# Nanobody changes at a helix-and-loop surface of RidA

This site on the bacterial enamine deaminase RidA posed a mixed chemical problem. A binder had to cover an alanine-rich helical surface while accommodating the charged side chains, threonines and backbone groups beside it. Burying nonpolar surface is generally favorable, but polar groups taken out of water need new partners.

Target sequence: MARSAHADGTGRGRAVEPSGLSYAQAFLVEAPRRVLFISGQVPVAGDDAPPEGFEAQCRLAWANVARRLAAADMTLTNLVKVGIFLSSRDDRAVNSAIRHEILGGHSPAITIVIVEIFDGAWLLEIDAIACA

Starting nanobody (VHH) sequence: QWQLVESGGGLVQAGGSLRLSCTASGFTSPIFQMGWYRQTAGNEREWVAFIFKSGMIVYADSVKGRFTISRDNAKNTVYLQMNSLKPEDTAVYYCAAGELSDEDSFHWGQGTPVTVSS

All structures were predicted, and the binding outcomes were computed from their interfaces rather than measured. Residues are numbered sequentially along each chain, without an antibody numbering scheme.

At the start, binder W47, F50, F52, M56 and V58 covered the target helix around A63 to A71, while binder F32, Q33 and F106 met the loop around target T75. Each round made one change to the best design so far.

## 1. E103T

E103T was worth a look, because it improved predicted binding over the start. In the binder's CDR3, the glutamate had hydrogen-bonded through its backbone to target R12, whereas threonine only grazed target R12, T77 and N78. A shorter, uncharged side chain may have fitted better between these loops, though the contacts alone did not explain the gain. The change was carried forward.

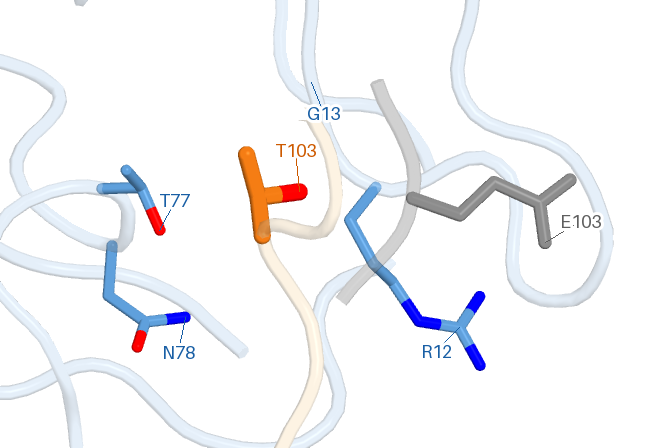
E103T near target R12, G13, T77 and N78, with the old binder laid onto the new pose, the old side chain gray, the new one orange and target residues blue. In every panel, a dashed line is a polar contact in that particular model; a bond that most other predictions lack is treated as absent in the text.

## 2. D102N

For D102N, the prediction was enhanced binding. The CDR3 aspartate had held no lasting contact, while asparagine lightly met target R12, G13, T77 and H106. Binder F32 gained packing against target G104, although binder Y37 lost its hydrogen bond to target D73. A neutral amide is easier to remove from water than a carboxylate, which may have helped. The change was kept alongside E103T.

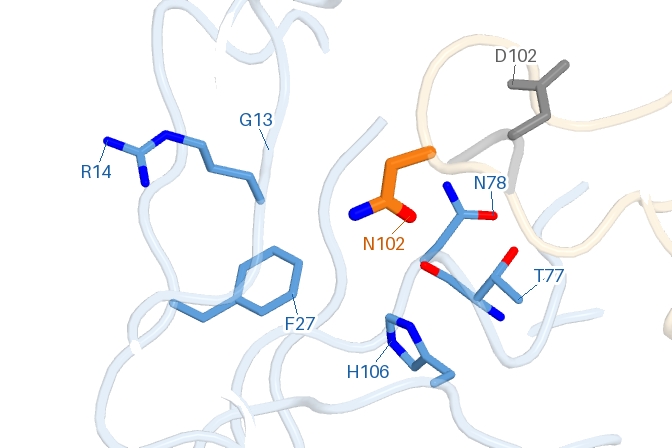
D102N with target G13, R14, F27, T77, N78 and H106.

## 3. D104P

Introduced into the best design so far, D104P produced a large loss in predicted binding. The CDR3 aspartate had only brushed target R12. Proline rested against target N78, but the pose shifted and binder F106 lost its packing with target M74. Proline's restricted backbone may have forced the loop into a less suitable shape. D104 stayed.

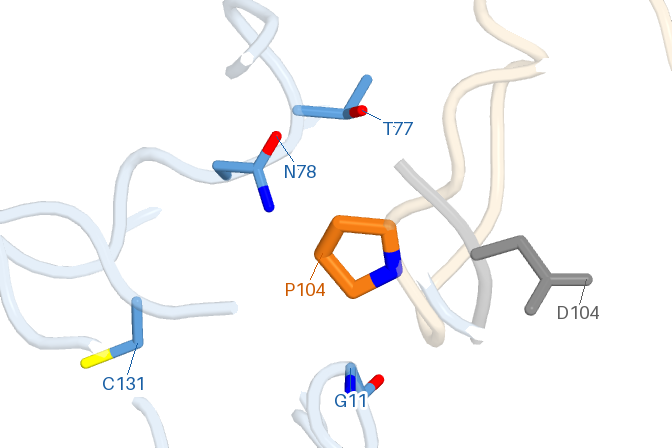
D104P with target G11, T77, N78 and C131, the old binder laid onto the new pose.

## 4. N102I

N102I merited a look, because it severely impaired modelled binding. Isoleucine packed against target G13, replacing asparagine's light contacts with target R12, G13, T77 and H106. A branched hydrocarbon probably suited these polar surroundings less well than an amide did. The change was dropped.

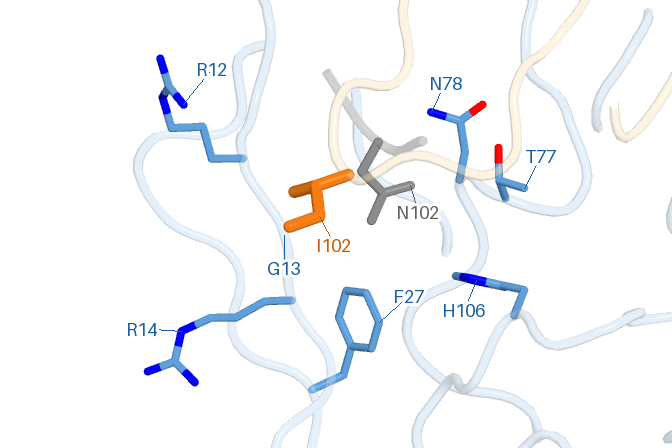
N102I with target R12, G13, R14, F27, T77, N78 and H106.

## 5. N102G

The predicted call on N102G was reduced binding. Glycine gave up asparagine's light contacts with the target and formed no stable ones of its own. Together with the isoleucine result, this suggested that the amide contributed something that neither nonpolar bulk nor flexibility could replace. N102 was retained.

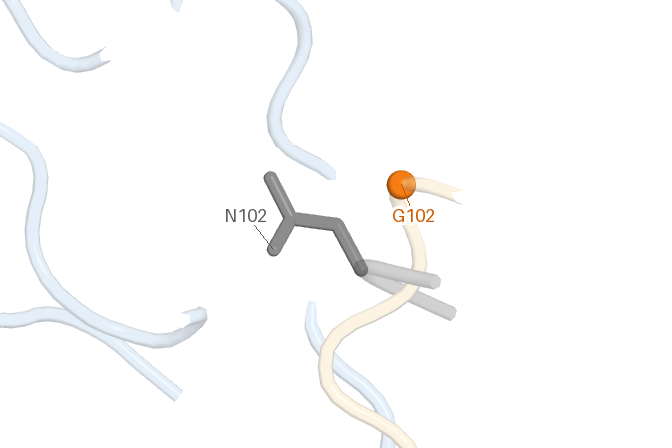
N102G, the old binder laid onto the new pose, with no target residue near enough to be drawn.

## 6. F106Y

Placed in the best design so far, F106Y caused a large drop in computed binding. This CDR3 phenylalanine had lain across target D73, M74 and T75, while tyrosine kept only the D73 contact. The added hydroxyl may have lacked room or a polar partner, unseating the ring. The change was discarded.

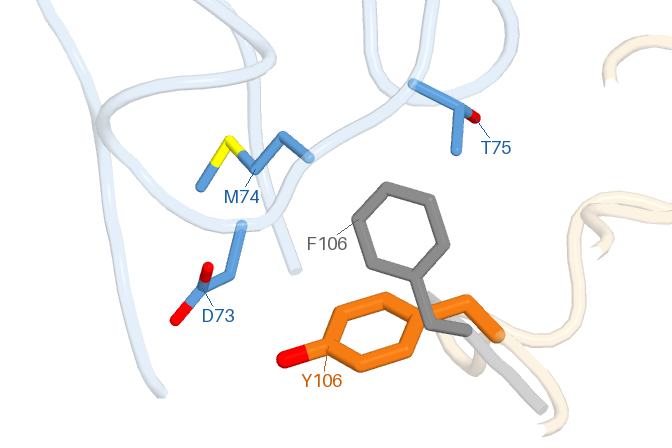
F106Y with target D73, M74 and T75.

## 7. G98R

G98R was notable because it greatly impaired predicted binding. The glycine, near the start of CDR3, had just reached target T75. With arginine, the complex could not be modelled reliably, so no new contacts could be read. Lack of room for a long, charged side chain was a plausible cause. G98 stayed.

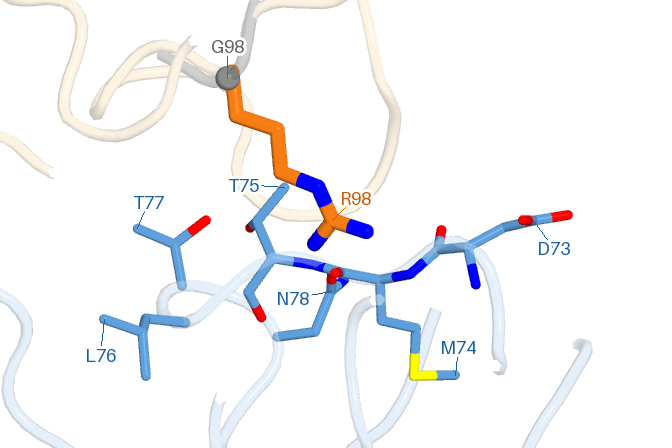
G98R with target D73, M74, T75, L76, T77 and N78, the variant laid onto the earlier design's pose.

## 8. G98Q

For G98Q, the prediction was sharply reduced binding. Glycine's faint contact with target T75 again gave way to an uncertain placement of the binder. Because glutamine is neutral, size or backbone geometry seemed a likelier problem than charge alone. The change was not kept.

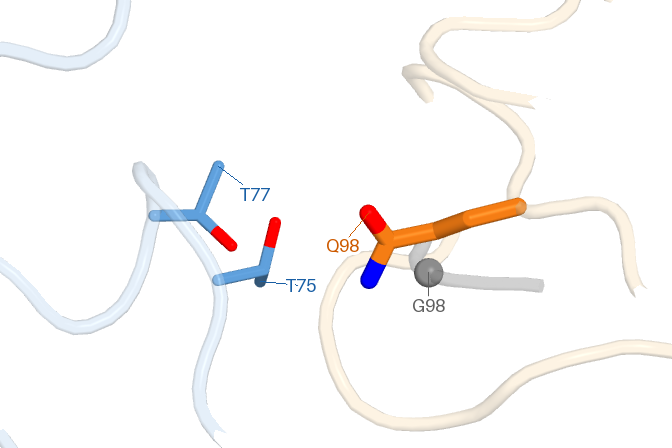
G98Q with target T75 and T77.

## 9. G98T

Introduced into the best design so far, G98T produced a large loss in modelled binding. Threonine grazed target T75 as glycine had, but the surrounding hydrogen bonds rearranged. Binder Q33 switched from the backbone of target L76 to target T75, and binder Y37 from the backbone of target A70 to target D73. Binder T103 gained packing with target T77, while binder F32 left target G104.

All three replacements fared badly, suggesting that even a modest side chain here disturbed how the binder sat. Glycine was retained.

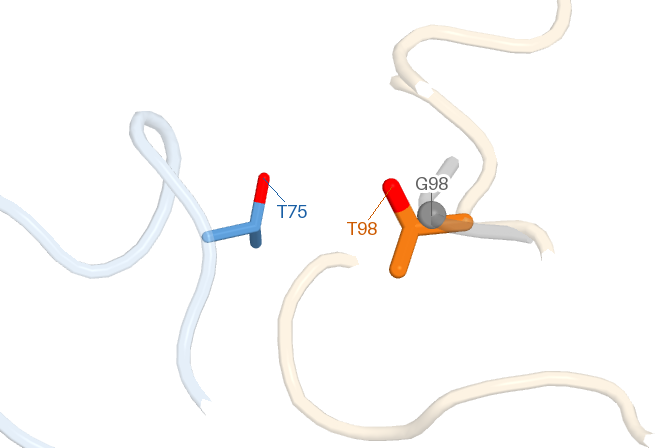
G98T beside target T75.

## 10. Y59D

Y59D was worth a look, because it left predicted binding about the same. In CDR2, the tyrosine's backbone hydrogen bond to target R67 was replaced by a salt bridge from aspartate. However, binder D61 lost its own salt bridge to that arginine, and binder L100 lost its packing with target H106. One charge pair had apparently been traded for another. The change was not carried forward.

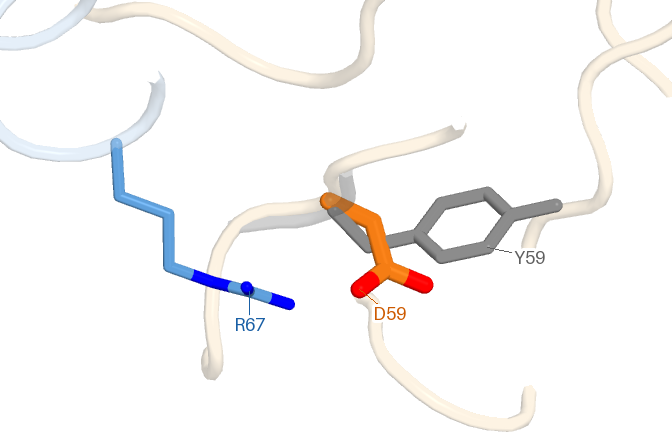
Y59D beside target R67.

## 11. S54V

The computed call on S54V was much weaker binding. The CDR2 serine had nestled against target E101 and I102, whereas valine met only E101. Binder M56 lost target I102, and binder F32 exchanged target L103 and G104 for T75. The branched side chain may have pushed this part of the binder off the helix end. S54 stayed.

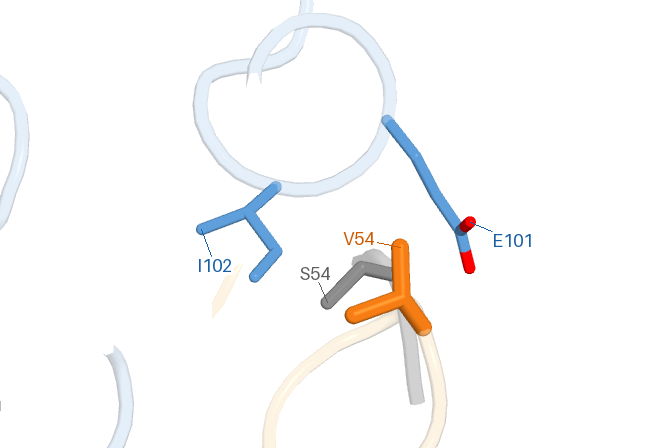
S54V with target E101 and I102.

## 12. F106S

Made in the best design so far, F106S brought a steep loss in predicted binding. Serine kept none of the ring's packing against target D73, M74 and T75. Binder Y37 also lost its hydrogen bond to the backbone of target A70, though binder D104 gained contact with target R12. With tyrosine also disfavored, the position appeared to need a large, wholly nonpolar side chain. F106 was retained.

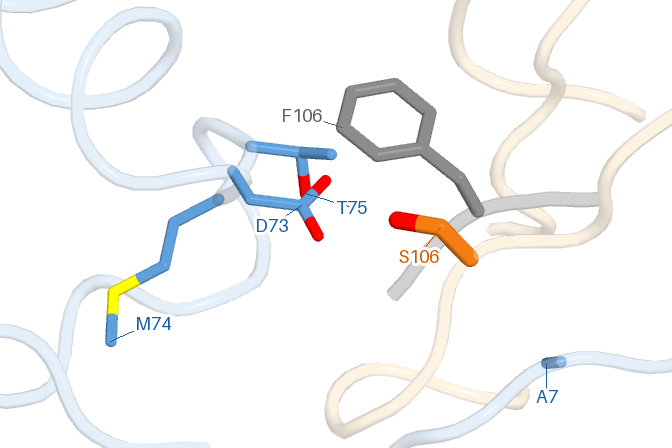
F106S with target A7, D73, M74 and T75.

## 13. S54T

S54T merited a look, because it strongly impaired computed binding. Threonine preserved serine's contacts with target E101 and I102, but binder M56 lost target W62 and I102, and binder F32 lost target G104. New packing of binder W2 against target R3 did not compensate. Since threonine keeps a hydroxyl, the branching it shares with valine was the likelier fault. The change was dropped.

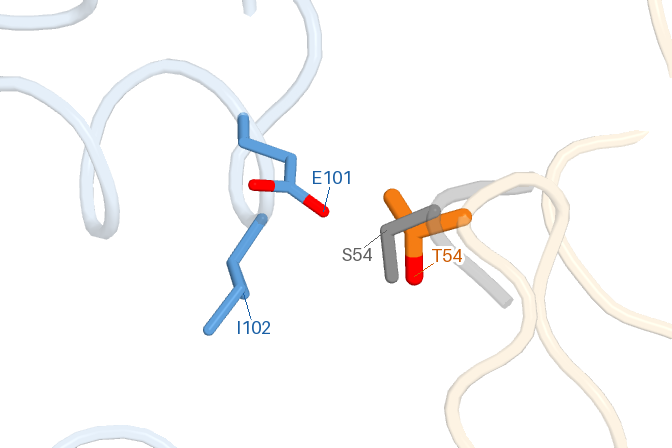
S54T with target E101 and I102.

## 14. S105G

For S105G, the prediction was enhanced binding. The CDR3 serine had made no consistent contact, and glycine only skimmed target T75 and N78. Nearby, however, the backbone of binder N102 gained a hydrogen bond to target T77, and binder T103 gained one to the backbone of target G13. Binder F32 traded target L103 and G104 for T75. Glycine's backbone freedom may have let its neighbors settle against the target. The change joined D102N+E103T.

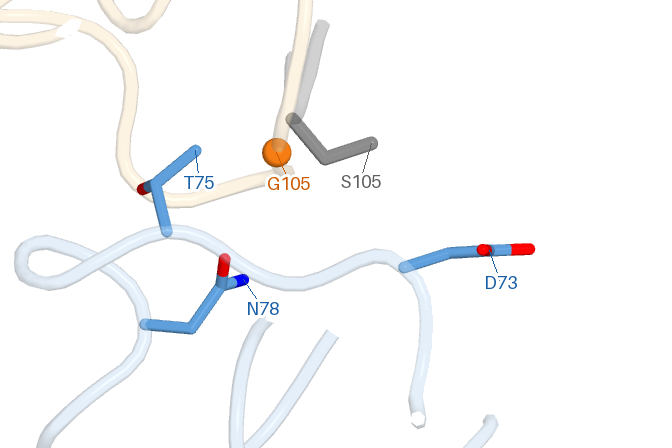
S105G with target D73, T75 and N78.

## 15. N102L

Introduced into the best design so far, N102L produced a loss in predicted binding. The backbone hydrogen bond to target T77 disappeared, and leucine found no lasting contact. Binder T103 also lost its hold on target G13 and N78. As in earlier rounds, asparagine seemed to support this loop's placement better than the alternatives did, and it stayed.

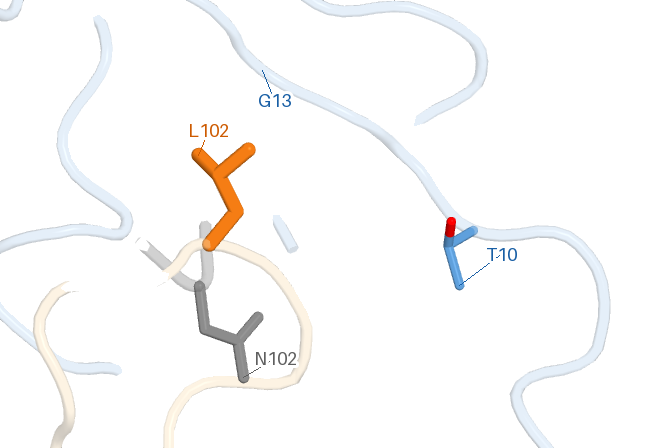
N102L with target T10 and G13.

## 16. V58I

V58I was notable because it improved modelled binding. The CDR2 valine had covered target A63 and R67, and isoleucine kept both while reaching target A66. Binder F50 lost its packing with target A70. Alanines leave shallow spaces on a helix, which the extra carbon probably filled more completely. The change was carried forward.

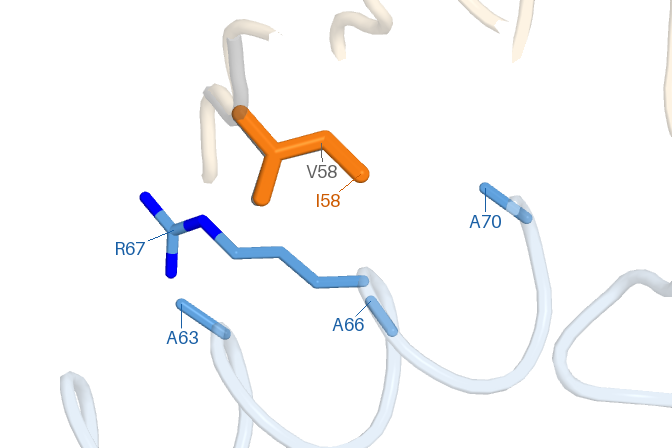
V58I with target A63, A66, R67 and A70.

## 17. T103V

The predicted call on T103V was reduced binding. Threonine had hydrogen-bonded to the backbone of target R12 and G13, packed against G13, and bonded through its own backbone to target N78. Valine made only a backbone hydrogen bond to target R12, and binder F32 lost target T75. The two side chains are similar in shape, so the missing hydroxyl was the likely cause. T103 was retained.

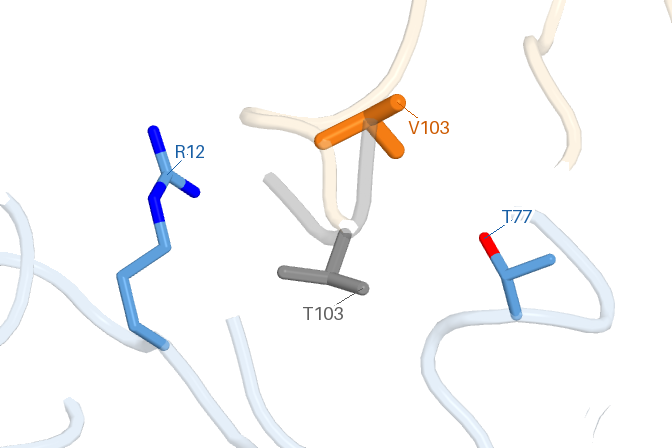
T103V with target R12 and T77, the old binder laid onto the new pose.

## The resulting design

The best design overall was V58I+D102N+E103T+S105G. Its predicted binding was far better than that of the start, and its interface was modelled with confidence.

Final sequence: QWQLVESGGGLVQAGGSLRLSCTASGFTSPIFQMGWYRQTAGNEREWVAFIFKSGMIIYADSVKGRFTISRDNAKNTVYLQMNSLKPEDTAVYYCAAGELSNTDGFHWGQGTPVTVSS

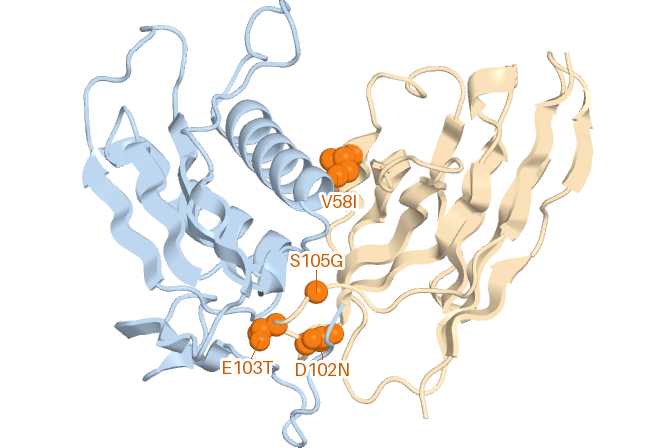
The whole final complex, with the target pale blue, the binder pale orange and the side chains that differ from the start as orange spheres.

## What this target wants from a binder

The predictions favored nonpolar cover for the target helices. Binder W47, F52, M56 and I58 supplied it, with isoleucine preferred to valine over target A63, A66 and R67. Binder F32 and F106 covered the target stretch from D73 to T77, while binder Q33 and Y37 hydrogen-bonded to the target backbone. Of these positions, only 58 and 106 were varied.

Against the polar target surface around R12, G13, T77 and N78, the predictions favored compact residues in CDR3: a neutral amide at binder position 102, threonine's hydroxyl at 103 and glycine at 105. Binder D104 ended up in a salt bridge with target R12.

The predictions disfavored every side chain tried in place of binder G98, branching at 54, proline at 104, aspartate, glycine or aliphatic residues at 102, and tyrosine or serine in place of F106. A new salt bridge to target R67 brought no predicted gain when an existing one was lost, so each new contact is best weighed against what its neighbors give up.